Side-chain changes in a minibinder against a CopY family regulator

The surface this binder covers consists of one face of a helix and a neighbouring pair of strands joined by a loop, with hydrophobic patches set among mostly positive charges. It belongs to a CopY family transcriptional regulator from Candidatus Diapherotrites. All structures and outcomes here are a model's predictions, plausible but unchecked by experiment.

Target sequence: MELHKIDFEKKGLNSLVGKLESDIMDSLWEKKKATCREVFDAVDKKNDVAYTTITVTMDRMHSKGLIERKIHKGKGGLIYTYSPKYSRMELSEEVSDKFVSFLKDTFGSSSVAYLRKKLK

Starting binder, 92 residues: SDGDLSPEDMAELEKLPNAYSPLMDAALDYKDGGSRERFERKAREFKAEYDKIVKNHPPDSEVVKDAKNELRDAAAKLRGLGLDDYADELLQ

Co-folded model of the target and the binder:
């Protein structure tokens, strides 16, 4: 899982990914499994984006380890279905692990000890 | 289903989608000022997987038909990103 930038001025998942990615994740958590078309239909009203933007964004989210993809052969070609790789709780745990690792790698173990002290 | 590919042909075909996701990631990065060389390399890698399928199967086979659909879809996505010359080159 790759997270490139944290924007502490934003709330929720939007602080870790762009607004479109956040809305895609919410849609996938609700649907459990969906095609790009199904996601587009769900998020189109909120984002006013082209269908191609949805498909490219979901391909990127898959390559970065945020969502899973299954490929199935249908009548007219390949059918791609996407699902969240993590539940909301599991994603919270993954982000927390990466954040602790970041602190430790950047500032050393004392930063983790300080964080523990601040949490009690 | 009516998309009758052997498991071996399906596994070979899946190499296209597996090369496609890194290509789209590189295209987005390039559009944002990232490495042109990385994007062009990922495009060549994707095209090479396509060329292998076309080379190793009859031109009217189901697997080649599916590969052509995937190539056209990739080109359409590049075009949607404003990378029209690269989309044209990919379809070459």
């Amino acid at each position: 899982m790759e997270l490139h930038k944290i924007d502490f001025e934003k709330k929720g998942l939007n602080s870790l990914v762009g607004k479109l990615e956040s809305d895609i994740m919410d849609s996938l958590w609700e649907k459990k499994k969906a095609t790009c078309r199904e996601v587009f239909d769900a998020v189109d009203k909120k984002n006013d984006v082209a269908y191609t933007t949805i498909t490219v964004t979901m391909d990127r989210m898959h390559s970065k380890g945020l969502i899973e993809r299954k490929i199935h052969k249908g009548k007219g070609g390949l059918i791609y279905t996407y699902s969240p790789k993590y539940s909301r709780m599991e994603l919270s745990e993954e982000v927390s692990d990466k954040f602790v690792s970041f602190l430790k790698d950047t500032f050393g173990s004392s930063s983790v000890a300080y964080l523990r002290k601040k949490l009690k | 289903s009516d998309g009758d590919l052997s498991p071996e042909d399906m596994a070979e075909l899946e190499k296209l989608p597996n090369a496609y996701s890194p290509l789209m990631d590189a295209a987005l990065d390039y559009k944002d000022g990232g490495s042109r060389e990385r994007f062009e390399r990922k495009a060549r890698e994707f095209k090479a997987e396509y060329d292998k399928i076309v080379k190793n199967h009859p031109p009217d086979s189901e697997v080649v038909k599916d590969a052509k659909n995937e190539l056209r879809d990739a080109a359409a996505k590049l075009r949607g990103l404003g990378l029209d010359d690269y989309a044209d080159e990919l379809l070459q």

The target's helix presents T52, T55, V56, D59, R60, H62 and S63, while its strands present R69, I71, K73, L78 and Y80. The binder lays its first and third helices across both regions. Each mutant is made from the best design so far and compared with it, and every change is in the binder.

Mutant 1. What is the predicted binding outcome of E70M + A76Q? Result: A large reduction. In the binder's third helix, E70 rests against target L78 and Y80 and hydrogen bonds to Y80, while A76 only grazes target T52. The mutant cannot be placed reliably on the target. Methionine's inability to replace that hydrogen bond may be responsible, but so may the bulkier glutamine.

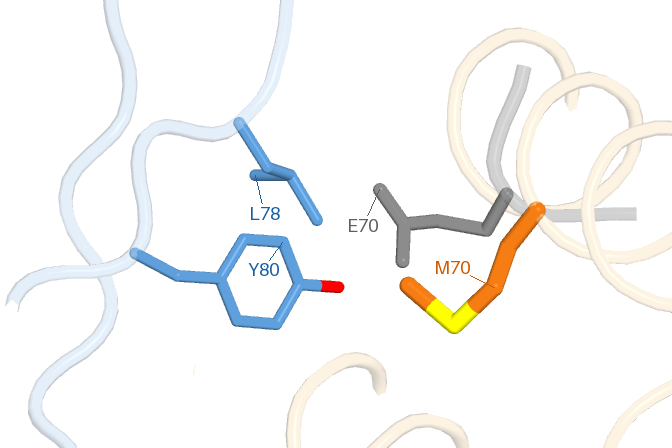
E70M beside target L78 and Y80, with the old side chain in gray, the new one in orange and target residues in blue. Only one of the repeated predictions is pictured each time, with dashes for its possible hydrogen bonds; the discussion ignores those that don't recur across predictions.

Mutant 2. Does L13I + D66P hurt predicted binding? Result: Yes, severely. Binder L13, in the first helix, touches target L78, and binder D66, in the third, forms a salt bridge with target K73. No dependable complex emerges after the changes. Proline removes the charge and tends to disrupt helices, making it the likelier culprit, though the two changes are not separated.

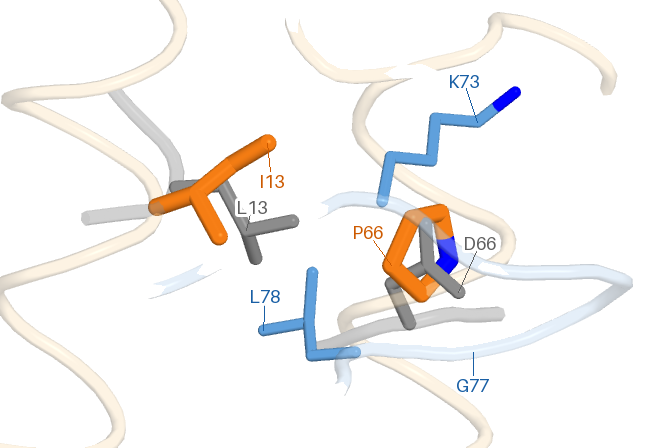
D66P and L13I with target K73, G77 and L78.

Mutant 3. P17L + A76M would impair recognition of the target: true? Result: Not true; predicted recognition improves greatly, and both changes are carried forward. Like the proline before it, binder L17 makes a backbone hydrogen bond to target R69 and lies against I71 and Y80. Binder M76 finds no steady partner. Elsewhere, binder S21 settles against target D59, H62 and S63, while binder M10, E62 and L81 lose some packing. Removing proline may let the first helix sit better, but neither change can be credited alone.

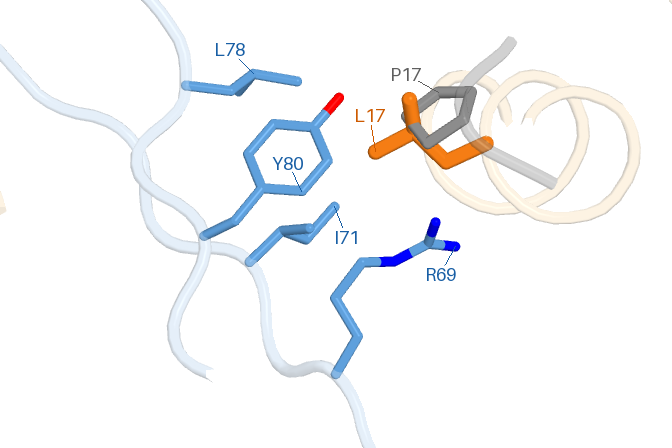
P17L among target R69, I71, L78 and Y80.

Mutant 4. What does D32E do to modelled binding? Result: It improves it, and the change is kept. Binder D32, in the first helix, has no lasting contact, whereas the longer glutamate reaches target R60 to form a salt bridge. Binder E62 also regains its packing against target K73, and binder D25 loses a backbone hydrogen bond to target R60. The new bridge is a tempting explanation, but the benefit could also come from removing aspartate.

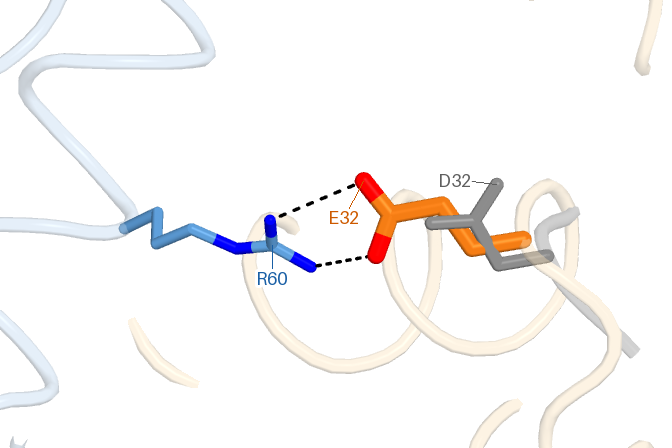
D32E next to target R60.

Mutant 5. Does L28M + K77W weaken predicted binding? Result: Yes, by a wide margin. Binder L28 lies against target V56 and R60. Binder K77 leans on target T52 and V56 while pairing its charge with D59. The model finds no convincing placement for the mutant. A bulky, neutral tryptophan cannot keep that salt bridge and may crowd the target's helix, although the methionine could contribute too.

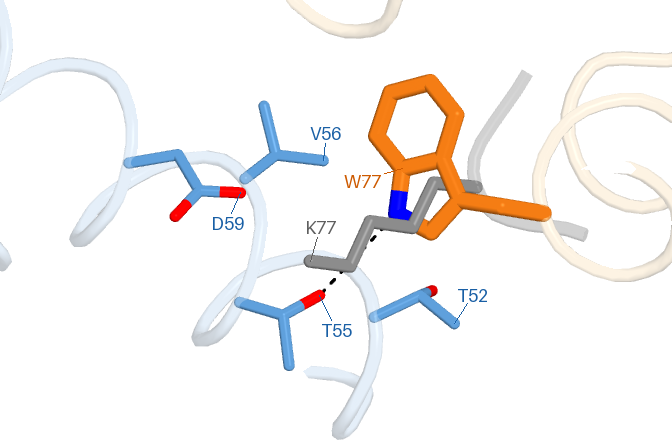
K77W with target T52, T55, V56 and D59.

Mutant 6. L28Q + N56S would impair recognition: true? Result: True, predicted recognition is badly impaired. Binder N56, in the second helix, makes no steady contact with the target, so suspicion falls on binder L28. A polar glutamine probably covers target V56 and the carbon chain of R60 less well than leucine does. The mutant's position is too uncertain to confirm this.

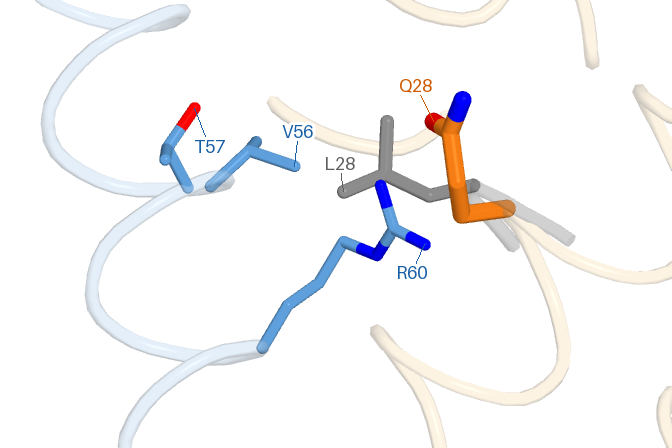
L28Q facing target V56, T57 and R60.

Mutant 7. What is the expected binding outcome of Y20M + P22D? Result: An improvement, and both changes join the best design so far. Binder Y20 rests on target D59, which methionine only brushes. Binder P22 hardly reaches target S63, but aspartate hydrogen bonds to it. Binder E14 and N18 gain contacts with target I71 and R69 respectively, while binder E62 and K77 lose some packing. Taking another proline out of the first helix may help, though neither change is tested alone.

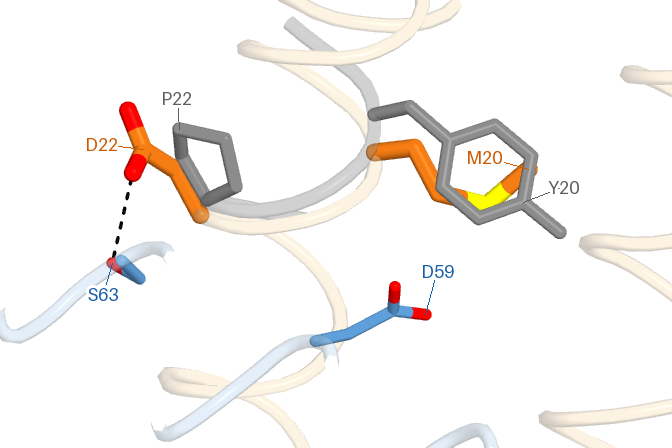
Y20M and P22D beside target D59 and S63.

Mutant 8. Does S21K + D66Y hurt computed binding? Result: Yes, greatly. The binder's small S21 fits against target D59, H62 and S63 and hydrogen bonds to H62 and R69. Binder D66 touches target L78 and pairs with K73. The mutant has no reliable bound arrangement, plausibly because it disturbs both polar sites at once.

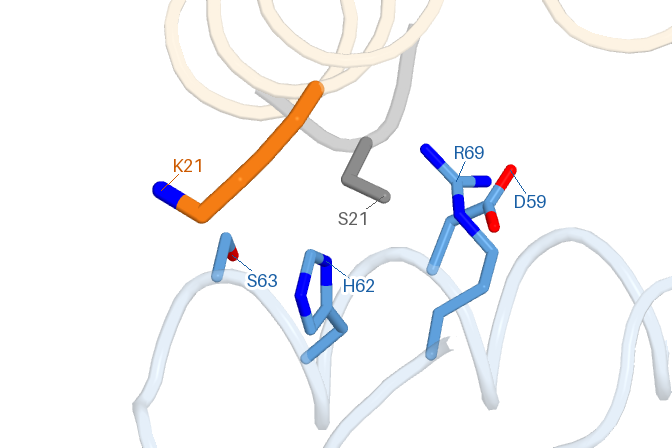
S21K among target D59, H62, S63 and R69.

Mutant 9. L17A + E32Q would impair recognition: true? Result: Not true; predicted recognition holds steady, and neither change is adopted. Binder A17 lets go of target I71 but keeps Y80 and the backbone bond to R69. Binder Q32 loses the bridge to target R60, while binder E14 gains one to target R69. Either the lost contacts matter little or the new one offsets them.

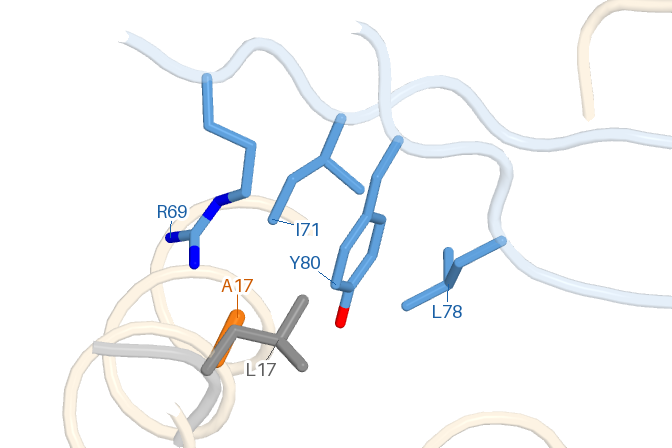
L17A with target R69, I71, L78 and Y80.

Mutant 10. What happens to predicted binding with L17D + K77N? Result: A large reduction. Binder D17 keeps leucine's contacts and even adds a salt bridge to target R69. Binder N77 still touches target V56 and hydrogen bonds to T55, but loses the bridge to D59. That loss, or the cost of placing a charge against target I71 and Y80, probably outweighs the new bonds.

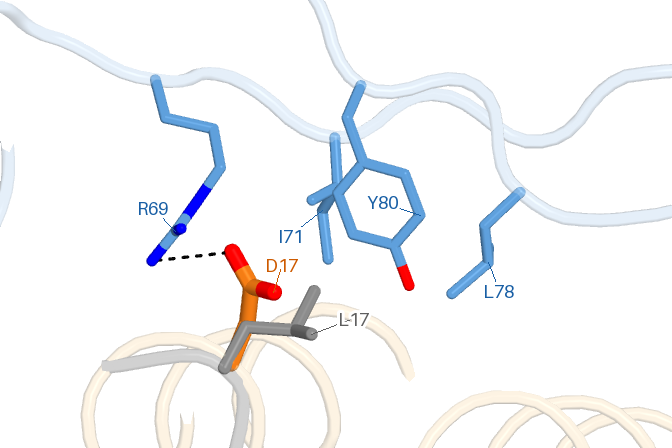
L17D beside target R69, I71, L78 and Y80.

Mutant 11. Does E32G hurt modelled binding? Result: No, it is essentially unchanged, and E32 stays. Glycine gives up the salt bridge with target R60, and binder D25 recovers its backbone hydrogen bond to that residue. The bridge therefore looks dispensable here, suggesting that the earlier gain at this position owes something to losing aspartate.

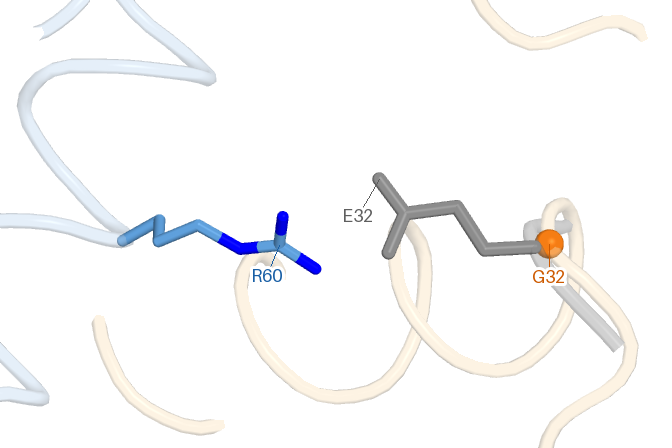
E32G next to target R60.

Mutant 12. D2E + L17A would impair recognition: true? Result: Not true; recognition is expected to stay level, and the best design so far stands. Binder position 2, in a loop, has no steady contact with either side chain. Binder A17 again loses target I71 while holding Y80, and binder E14 bridges to target R69. Leucine's extra bulk appears optional.

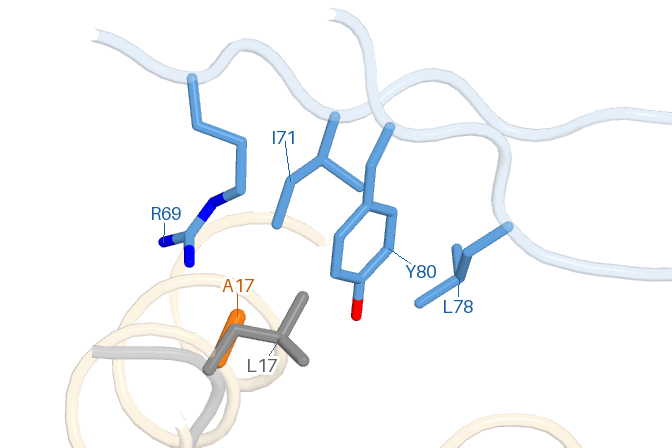
L17A facing target R69, I71, L78 and Y80.

Mutant 13. What is the predicted binding outcome of S21K alone? Result: A reduction. Lysine still lies against target D59, H62 and S63, but serine's hydrogen bonds to H62 and R69 disappear. A long, positive side chain seems a poor substitute for a small hydroxyl beside an arginine. The drop is milder than in mutant 8, implying that D66Y adds damage there.

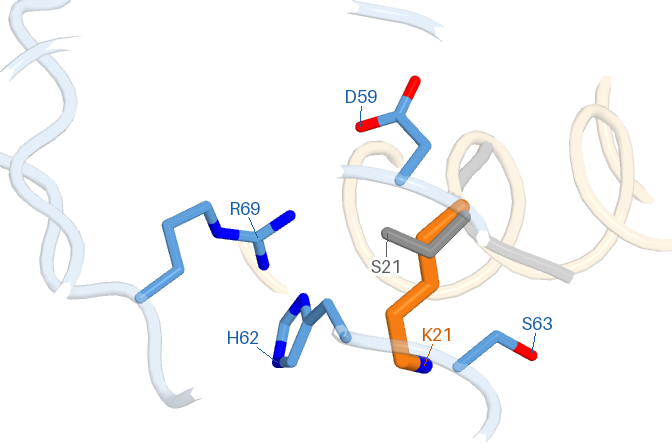
S21K with target D59, H62, S63 and R69.

Mutant 14. Does D22Q weaken computed binding? Result: No, it stays about the same, and D22 remains. Glutamine only skims target S63, losing aspartate's hydrogen bond at no evident cost. The gain in mutant 7 therefore more likely comes from removing proline, from Y20M, or from both.

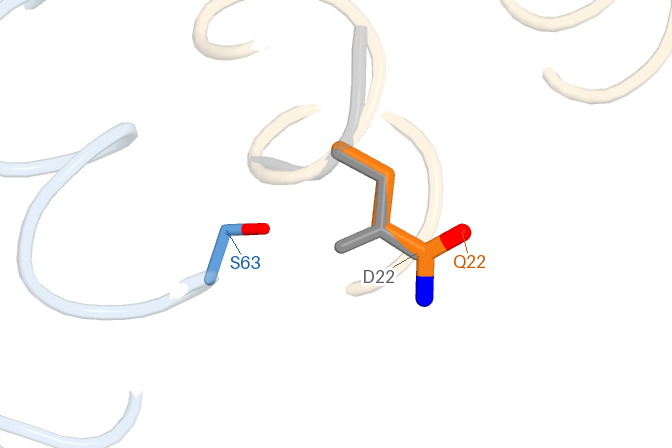
D22Q beside target S63.

Mutant 15. S21E would impair recognition: true? Result: True, predicted recognition falls sharply. Glutamate hydrogen bonds to target H62 and forms a salt bridge with R69, which looks attractive. However, binder L17 loses its backbone bond to target R69, and binder D22 and D25 lose contacts with target S63. The longer side chain probably wedges the first helix away, so size seems to matter here whatever the charge.

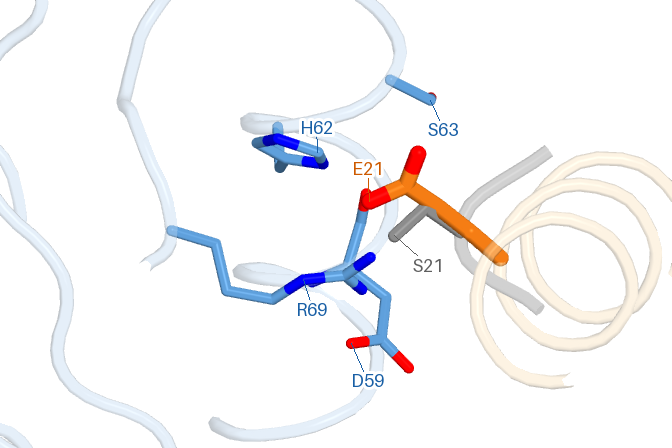
S21E among target D59, H62, S63 and R69.

Mutant 16. What does D9E + L17A do to expected binding? Result: No meaningful shift, and neither change is kept. Binder position 9 has no steady partner before or after. Binder A17 retains target R69 and Y80 and loses I71, this time with no new bridge elsewhere. This strengthens the inference that a small nonpolar residue is enough.

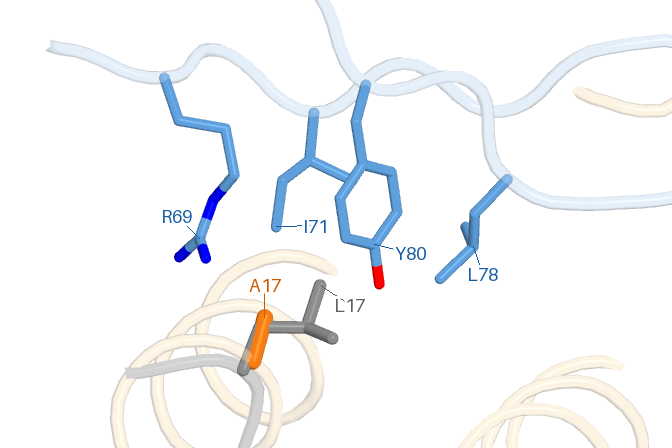
L17A alongside target R69, I71, L78 and Y80.

Mutant 17. Does N18G + K77R hurt predicted binding? Result: Yes, it does. Binder R77 preserves lysine's contacts with target T55 and V56 and its bridge to D59. Binder G18 loses asparagine's hydrogen bond to target R69 and may loosen the first helix. Glycine is the more obvious suspect, but a cost from arginine cannot be excluded.

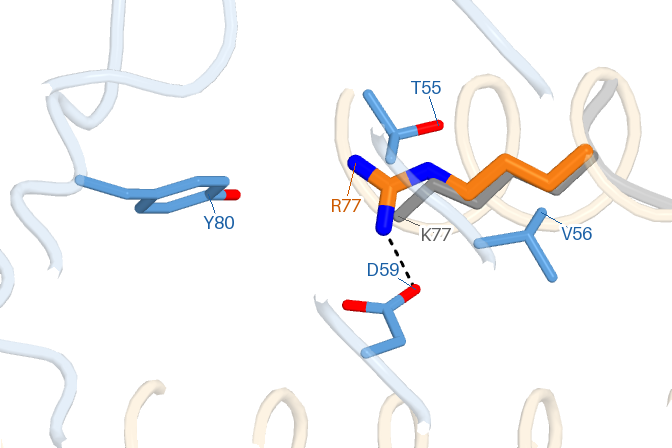
K77R with target T55, V56, D59 and Y80.

Mutant 18. L17F + E32R would impair recognition: true? Result: True, modelled recognition is impaired. Binder F17 spreads onto target R69 and L78 as well as I71 and Y80. Meanwhile, binder L13 loses target L78, and target K73 loses its packing with binder L5 and its bridge to binder D66. Binder R32 replaces a salt bridge with a like charge near target R60. Crowding by the ring, repulsion, or both could explain the decline.

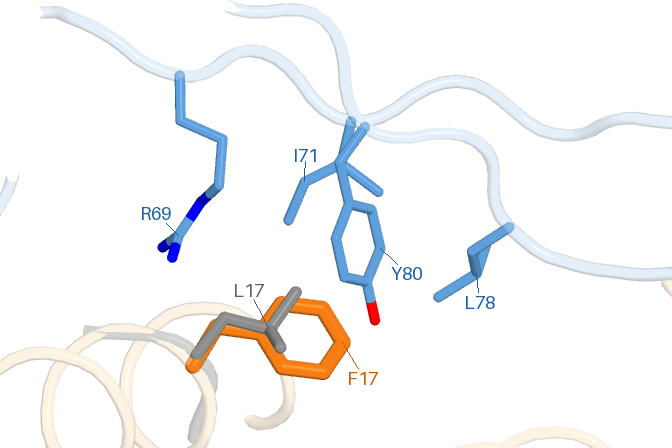
L17F among target R69, I71, L78 and Y80.

Mutant 19. What is the predicted binding outcome of E62R + L81K? Result: A large reduction. In the third helix, binder E62 pairs with target K73, and binder L81 just brushes target V56. The model cannot settle on a complex for the mutant. Arginine probably turns attraction into repulsion, and lysine may be unwelcome near the valine, but their shares are unknown.

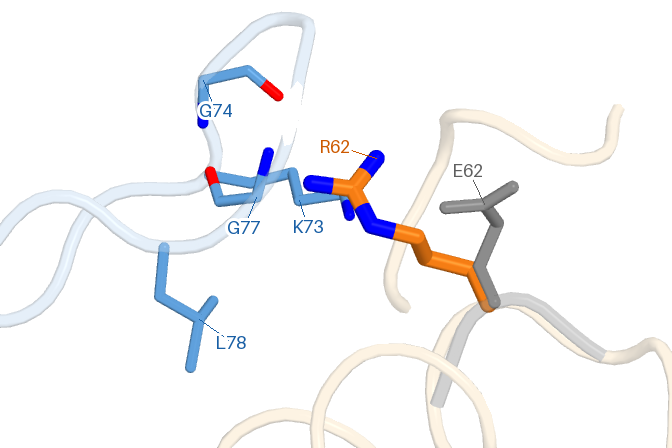
E62R, laid onto the earlier design's pose, with target K73, G74, G77 and L78.

The best design overall is mutant 7, which carries P17L + Y20M + P22D + D32E + A76M. It is predicted to bind far better than the starting design, and its interface is modelled with confidence.

Final sequence: SDGDLSPEDMAELEKLLNAMSDLMDAALDYKEGGSRERFERKAREFKAEYDKIVKNHPPDSEVVKDAKNELRDAAMKLRGLGLDDYADELLQ

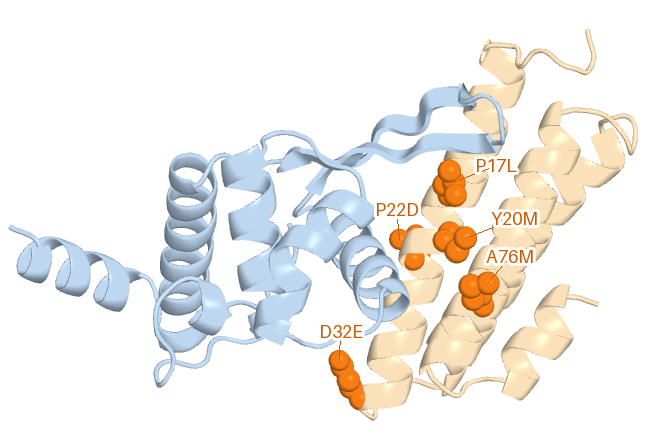
The whole final complex, with the target in pale blue, the binder in pale orange and side chains that differ from the start as orange spheres.

What does this target want from a binder? The predictions favor a first helix that sits close, with a small hydrogen-bonding serine at binder position 21 facing target H62 and R69. They favor leucine or alanine at binder 17, against target Y80, and designs without proline at 17 and 22. The side-chain bonds made by binder 22 and 32 appear optional.

With less certainty, because the evidence comes from paired changes, they favor hydrophobic binder L28 over target V56, positive binder K77 opposite target D59, and hydrogen bonds from binder N18 and E70 to target R69 and Y80 respectively. Acidic binder residues suit the target's positive charges: E62 and D66 face target K73, while D25 and D29, which are never varied, face target R60.

The predictions argue against long, charged side chains at binder 21 and, more tentatively, against a charge or large ring at 17, proline at 66, glycine at 18, and positive charges facing target R60 or K73. They do not reward a new contact that dislodges its neighbours.